Mutations in a minibinder against an Alteromonadales DUF2384 domain-containing protein

The surface covered by the binder was a largely helical face of a DUF2384 domain-containing protein from Alteromonadales, where aliphatic and aromatic side chains lay among lysines and arginines. The binder had 67 residues and met this face with two helices and their flanking loops. All structures were predicted by computation, and every outcome was calculated from the modelled interface rather than measured.

Target sequence: MKQELSKSNRVAFETFFKIMETWAVPQDTQLILLGNLPLSNFLNAKKGKFTEINLDVIRKIACLIGIYKFLRILFHSKTQADTWIHRPNKAFENLSALEFMLKDDKKNIDQVYIYLRAQLV

Starting binder sequence: MSEFFFNDENLTPEERKELRELMRLIKRFQKHLKKFIKQKGPKPPLKKILKQQEAYDDLPFFEEEEE

Here is the predicted structure of the unmutated complex.
Amino acid sequence: MKQELSKSNRVAFETFFKIMETWAVPQDTQLILLGNLPLSNFLNAKKGKFTEINLDVIRKIACLIGIYKFLRILFHSKTQADTWIHRPNKAFENLSALEFMLKDDKKNIDQVYIYLRAQLV
Amino acid sequence: MSEFFFNDENLTPEERKELRELMRLIKRFQKHLKKFIKQKGPKPPLKKILKQQEAYDDLPFFEEEEE
């Protein structure tokens, strides 16, 4: 039971950090995306140590994974897909998707997810 | 239709390896998330998010090659 939860948390953070590296997202921004996770928990996760995370953090990581997957489908090149998060977009008040998510991580991560998913249909 | 699909023909071997590693991590996360949902009961937002993403697992790029 606890071992399965710890494995899930480890994989969640490994995946999150890999996506952040791919998108070239600064560490301070990564902290905000996770809902201002306590710094000690964030640093332990980067070291591969197990930390307890709440369902809200898991949900945000799942949304960010979805965003990554949708971008891989929508764009022909790796560069276009991986840089999209930084490009200003009228749908996000002329902010980049990343800036838009930082403005309100509680709502806007979902909004970016919904926006990209709508492009697939 | 084909204008919007990704094209990995221009990936370097290192870029391809990095991308395959990330796809493997994503698949592992989704597997663990399914177990978590079953063990702790339904989590409607997580279950919906997982199902939406799994709809695209059949695309060639997201399929993990057998080693």

In the starting model, the binder's first helix laid Leu22, Ile26 and Phe29 along a stretch of the target that included Ala62, Ile65 and Tyr68. Its second helix reached target Tyr113, and the following loop covered target Phe70 and Ile73. Each variant was made from the best design so far, the incumbent, and compared with it.

F29Y, L46Y, Q52R and F61W together gave a worse predicted binder. Binder Phe29 had rested against target Ala12, Ala62 and Ile65, Leu46 against Ile58 and Arg59, and Phe61 against Arg72, while Gln52 had hydrogen-bonded to Tyr113. The variant could not be placed reliably. All four side chains grew, so crowding was plausible, but no single mutation could be blamed.

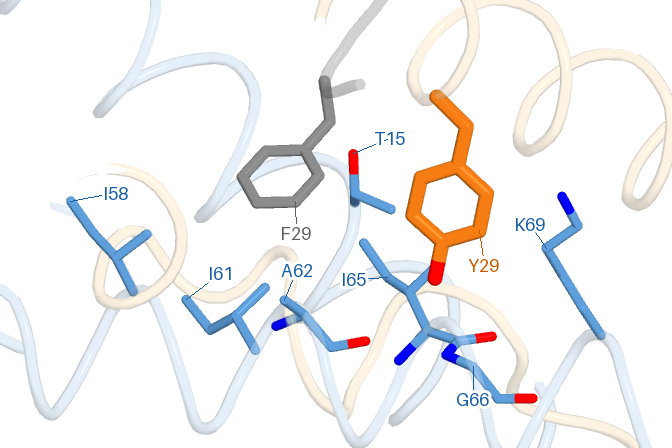
F29Y laid onto the earlier pose, with the old side chain gray, the new one orange, and target residues including Ala62 and Ile65 blue. Each close-up shows one of several predicted models, with close polar atoms joined by dashes; the text follows the consensus of the predictions, so the two can differ.

Our model estimated that Q52I alone diminished binding. Gln52, in the binder's second helix, had hydrogen-bonded to target Tyr113 and leaned on Arg117. An isoleucine side chain cannot form that bond, but without a dependable pose the cause of the decline in this background remained open.

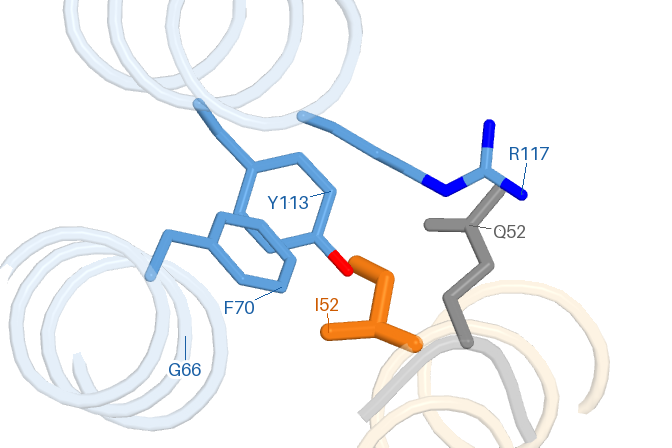
Q52I laid onto the earlier pose, near target Tyr113 and Arg117.

With E3Y and L46R, the binder was predicted to bind less readily. Binder Glu3, in the N-terminal loop, had only grazed target His76, whereas Leu46 had lain against Ile58 and Arg59. An arginine there might have been repelled by target Arg59, although no reliable structure emerged to support this.

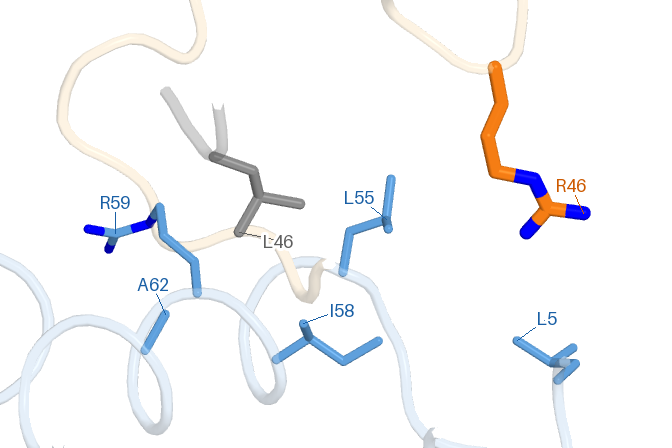
L46R laid onto the earlier pose, near target Leu55, Ile58 and Arg59.

When Q53L was applied, predicted binding strengthened greatly, and this variant became the incumbent. In the binder's second helix, Gln53 had hydrogen-bonded to the backbone of target Ala62 and touched Gly66. Leucine instead settled against target Ile65 and kept the backbone hydrogen bond to Lys69, while binder Gln30 gained a hydrogen bond to the same lysine. This nonpolar patch probably suited a hydrocarbon side chain better than an amide, which is costly to remove from water.

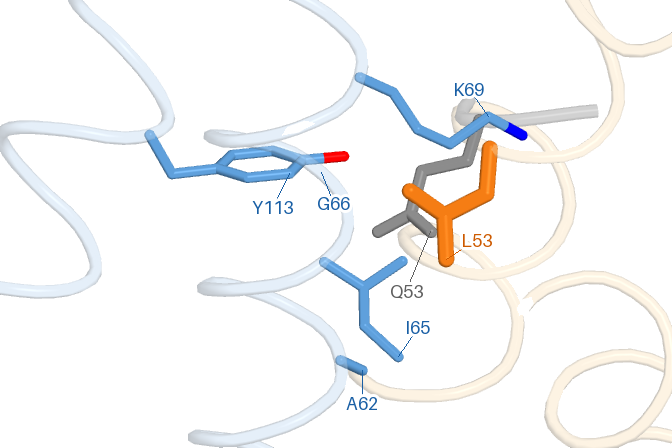
Q53L beside target Ala62, Ile65, Gly66 and Lys69.

Swapping in L33I and F62W left a far weaker binder in the model. Position 33, in the binder's first helix, made only marginal contact before and after. In the C-terminal loop, Phe62 had lain against target Lys69 and Ile73, but tryptophan found no lasting partner, and binder Leu46 lost target Arg59. The larger ring may have fitted poorly, though its effect was not isolated.

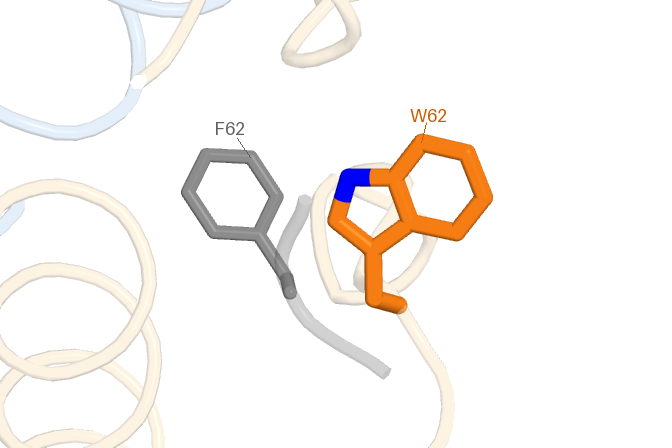
F62W with the old binder laid onto the new pose and no target residue close enough to draw.

Predicted binding by the variant carrying L19T, I26L, R28K and F62M trailed far behind that of the incumbent. Binder Ile26 had nestled among target Ile65, Tyr68 and Lys69, Arg28 had met Val11, and Phe62 had met Lys69 and Ile73, while Leu19 scarcely reached the target. Even conservative exchanges alter side-chain shape, but the new pose was too uncertain to show which mattered.

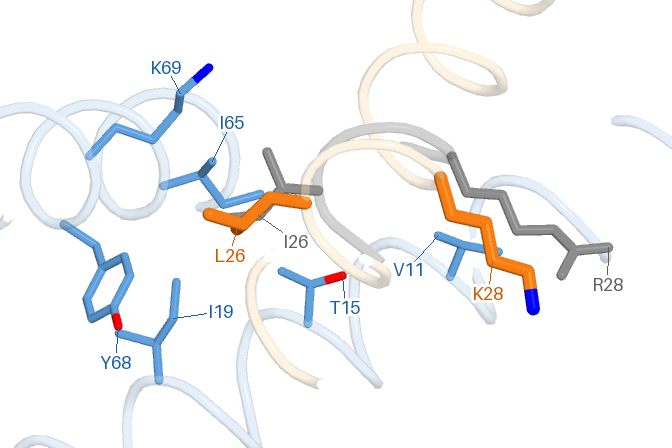
I26L and R28K near target Val11, Ile65, Tyr68 and Lys69.

Y56E gave a far worse predicted binder. Tyr56, in the loop after the binder's second helix, had covered target Phe70, Ile73 and Leu120. No trustworthy pose was obtained, but a charged carboxylate was presumably a poor substitute for an aromatic ring on so hydrophobic a patch.

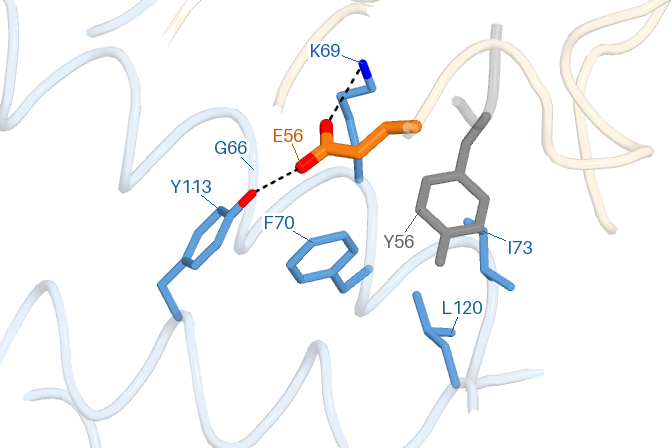
Y56E near target Phe70, Ile73 and Leu120.

Our model estimated that Q30T with F62G sharply diminished binding. Binder Gln30 had hydrogen-bonded to target Lys69, and Phe62 had covered Lys69 and Ile73. Neither replacement held a steady contact, probably because threonine is shorter and glycine has no side chain. A new contact between binder Leu46 and target Leu55 did not compensate.

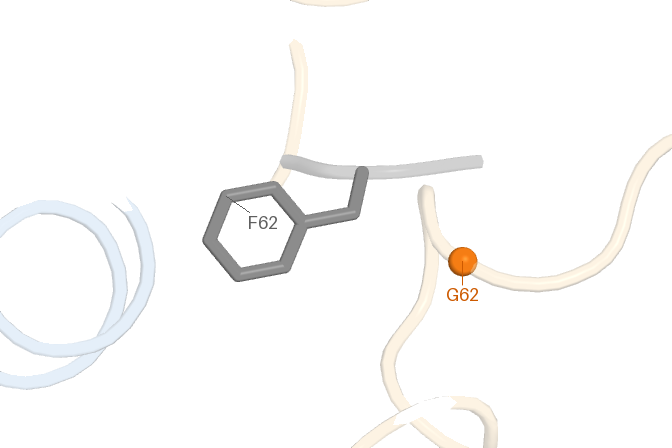
F62G with the old binder laid onto the new pose and no target residue near enough to show.

Carrying F5Y and K43S, the binder was expected to bind much less readily. Binder Phe5 had touched target Ile73, Leu74 and His76, with a hydrogen bond between its backbone and that of His76. Lys43, between the binder's helices, had lain against target Leu55. Both positions disengaged, and binder Phe29, Gln30 and Phe36 also lost contacts. Either the added ring hydroxyl or the shortened side chain could have been responsible.

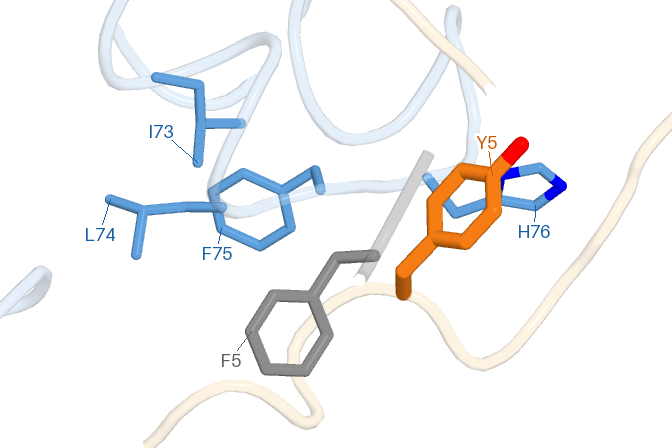
F5Y beside target Ile73, Leu74, Phe75 and His76.

When I26L and F36W were applied, modelled binding weakened greatly. Both lay in the binder's first helix, where Ile26 had contacted target Ile65, Tyr68 and Lys69, and Phe36 had contacted Leu55. As with the earlier variant containing I26L, the binder could not be positioned with confidence. This hinted that isoleucine's branching mattered, although the bulkier tryptophan was another possible cause.

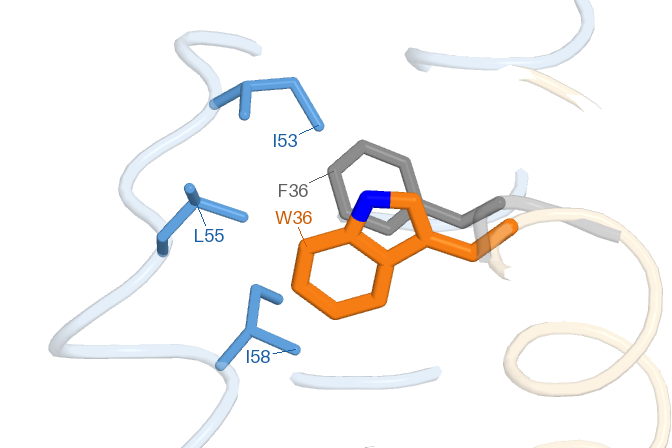
F36W laid onto the earlier pose, near target Ile53, Leu55 and Ile58.

Introducing F6A and F36D left a much weaker predicted binder. Binder position 6 lost its hold on target Ile73, and position 36 traded nonpolar contact with Leu55 for a hydrogen bond to Ser8. The pose shifted, bringing binder Pro45 and Leu46 onto target Leu55 while Leu22, Ile26 and Gln30 lost contacts. The new interactions apparently could not repay the removal of both aromatic rings.

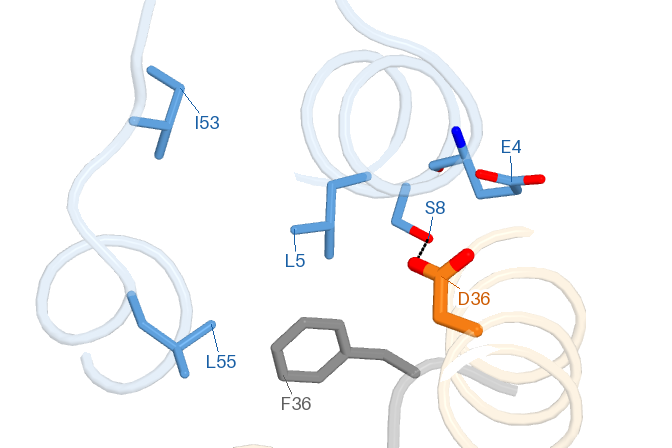
F36D near target Leu5, Ser8 and Leu55.

Computed binding by the M23K, Q30L, K35R and L53Q variant fell far short of the incumbent's. Binder Lys23 lost methionine's contact with target Tyr68, Leu30 could not hydrogen-bond to Lys69, and Arg35 preserved a salt bridge with Glu4. Binder Gln53 left target Ile65 and returned to the Ala62 backbone. Reversing Q53L probably contributed, given that mutation's large effect alone.

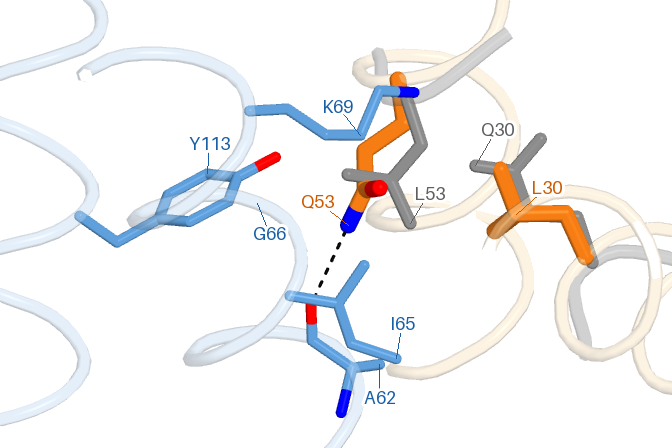
L53Q and Q30L near target Ala62, Ile65 and Lys69.

Q52I, now in the presence of Leu53, gave about the same predicted binding and was not retained. Binder Ile52 gave up target Arg117 but contacted Arg59, Ala62, Cys63 and Tyr113, with a backbone hydrogen bond to Tyr113 replacing the side-chain one. The pose shifted, and binder Ile26, Phe29 and Gln30 lost their respective contacts with target Tyr68, Ala62 and Lys69. Gains and losses seemed to cancel.

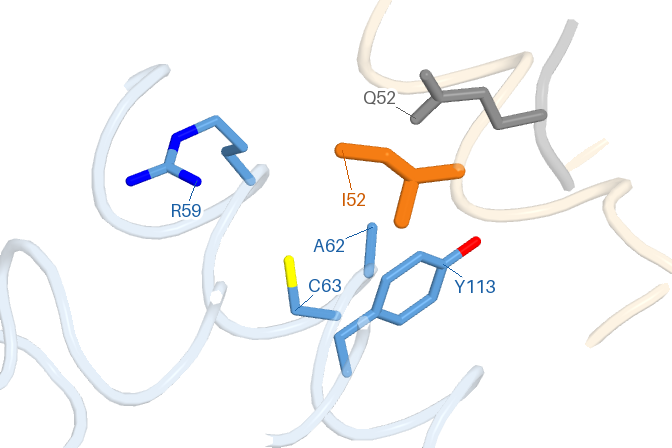
Q52I with the old binder laid onto the new pose, near target Arg59, Ala62, Cys63 and Tyr113.

Our model estimated that Y56G greatly diminished binding. Binder Gly56 only brushed target Phe70 and Ile73 and no longer reached Leu120, and contacts along the first helix were lost too. Together with Y56E, this suggested that losing the ring was costly whether or not a charge replaced it.

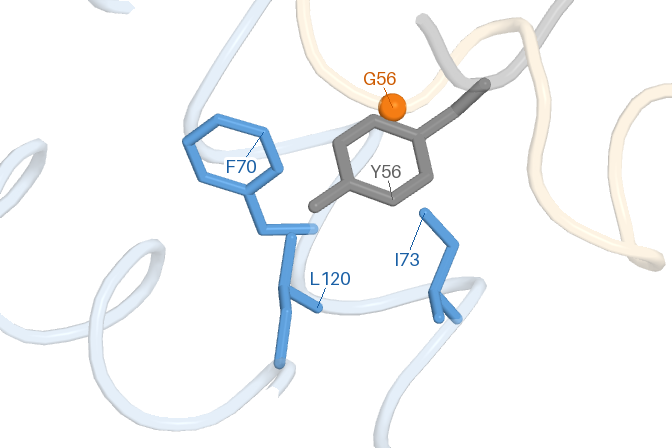
Y56G beside target Phe70, Ile73 and Leu120.

With F6Y, the binder was predicted to engage the target less readily. Phe6, in the binder's N-terminal loop, had rested on target Ile73, whereas tyrosine merely skimmed His76. Like alanine before it, tyrosine failed to keep the Ile73 contact, here perhaps because its hydroxyl favored a more exposed position.

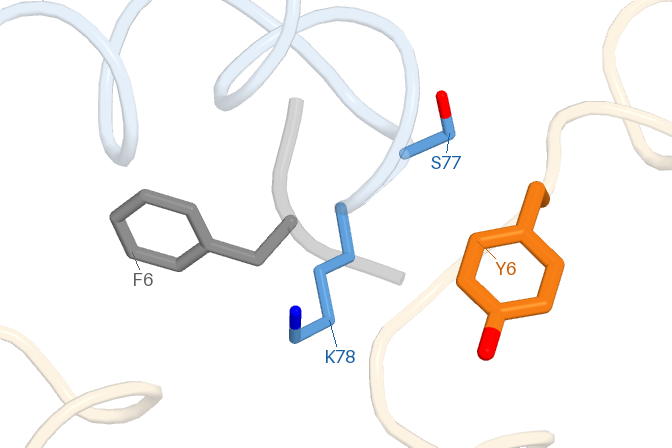
F6Y with the old binder laid onto the new pose, near target Ser77 and Lys78.

When L25P was applied, predicted binding weakened severely. Binder Leu25 had lain against target Glu14 and Thr15, and the variant had no well-defined placement. Proline lacks the backbone amide hydrogen needed within a helix, so it probably distorted the first helix as well as removing leucine's contacts.

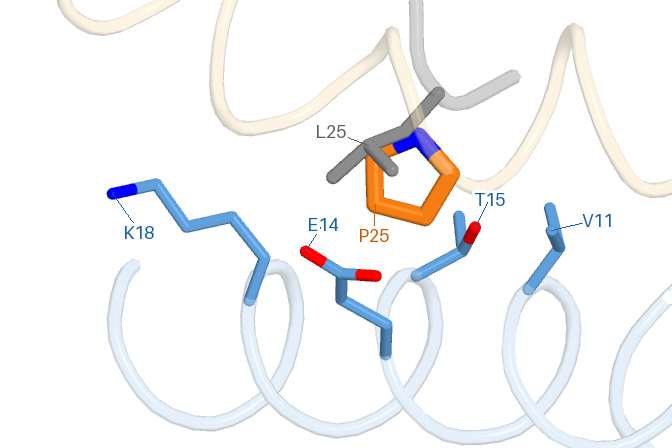
L25P laid onto the earlier pose, near target Glu14, Thr15 and Lys18.

Swapping in F5Y and L22I left a weaker binder in the model. Binder Tyr5 again lost the contacts with target Ile73, Leu74 and His76, while Ile22, in the first helix, kept Lys18 and Tyr68 but not Ile19. Binder Glu18 gained a hydrogen bond to target Thr22 and a salt bridge with Lys78. The repeated disengagement cast suspicion on F5Y, which was not tested alone.

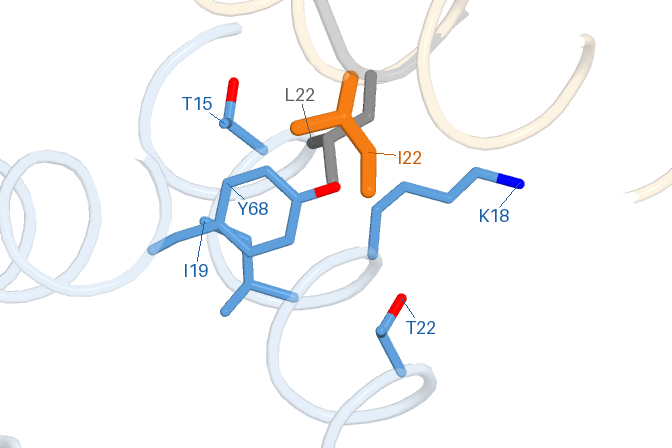
L22I near target Lys18, Ile19, Thr22 and Tyr68.

Predicted binding by the L22I, H32F, L59A and P60F variant surpassed that of the incumbent, and all four mutations were carried forward. Binder Pro60 had made no stable contact, but Phe60 reached from the C-terminal loop to target Tyr68, Lys69, Arg72 and Ile73. Binder Ile22 and Ala59 kept their predecessors' partners, and Phe32 kept target Ser8 but not Val11. Elsewhere, binder Glu18 gained a salt bridge with target Lys78, and Met23 left Tyr68. The ring at position 60, suited to nonpolar side chains and the hydrocarbon stems of lysine and arginine, offered a plausible but unisolated explanation.

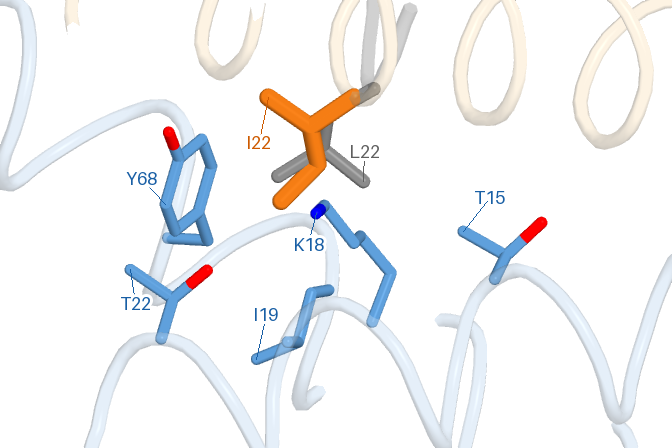
L22I beside target Thr15, Lys18, Ile19 and Tyr68.

F6V with Q52I gave a better predicted binder, which became the incumbent. Binder Phe6 had by then only grazed target His76, whereas valine sat against Arg72 and Ile73. Binder Ile52 again contacted target Arg59, Ala62, Cys63 and Tyr113, with a backbone hydrogen bond to Tyr113. The gain came despite some lost first-helix contacts and the approach of binder Glu18 to the like-charged target Asp82. Since Q52I alone had been unfavorable in one background and neutral in another, its share of the improvement was unclear.

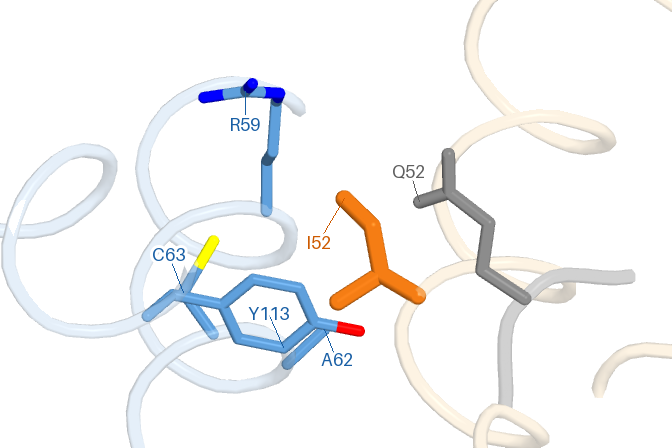
Q52I beside target Arg59, Ala62, Cys63 and Tyr113, with the old binder laid onto the new pose.

This design was the best overall and was predicted to bind far better than the starting one. It carried F6V, L22I, H32F, Q52I, Q53L, L59A and P60F.

Final binder sequence: MSEFFVNDENLTPEERKELREIMRLIKRFQKFLKKFIKQKGPKPPLKKILKILEAYDDAFFFEEEEE

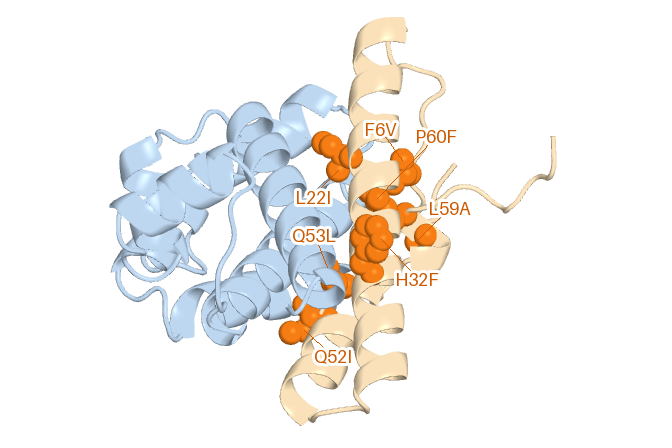
The final complex, with the target pale blue, the binder pale orange, and side chains that differ from the start as orange spheres.

Overall, the predictions favored a binder that covered this face with nonpolar side chains of well-matched size. Single mutations gave the clearest support to leucine at binder position 53, against target Ile65, and to the tyrosine ring at 56, against Phe70 and Leu120. Combined mutations supported phenylalanine at binder position 60 and valine at 6, both near target Arg72 and Ile73, while isoleucine at 52 depended on its background. Binder Ile22, Leu25, Ile26, Phe29, Phe32 and Phe36 formed the first helix's hydrophobic contact strip, and the acidic Glu18 and Asp57 paired with target Lys78 and Lys69, respectively.

The predictions disfavored proline at binder position 25, glutamine at 53, glutamate or glycine at 56, and tyrosine at 6. Variants that altered binder Phe5, Ile26, Phe36, Leu46 or Phe62 also fared poorly, though always with other mutations present. Added bulk or a new hydrogen bond did not by itself ensure a gain, and the favored designs kept the target's nonpolar patches covered while leaving the binder's helices intact.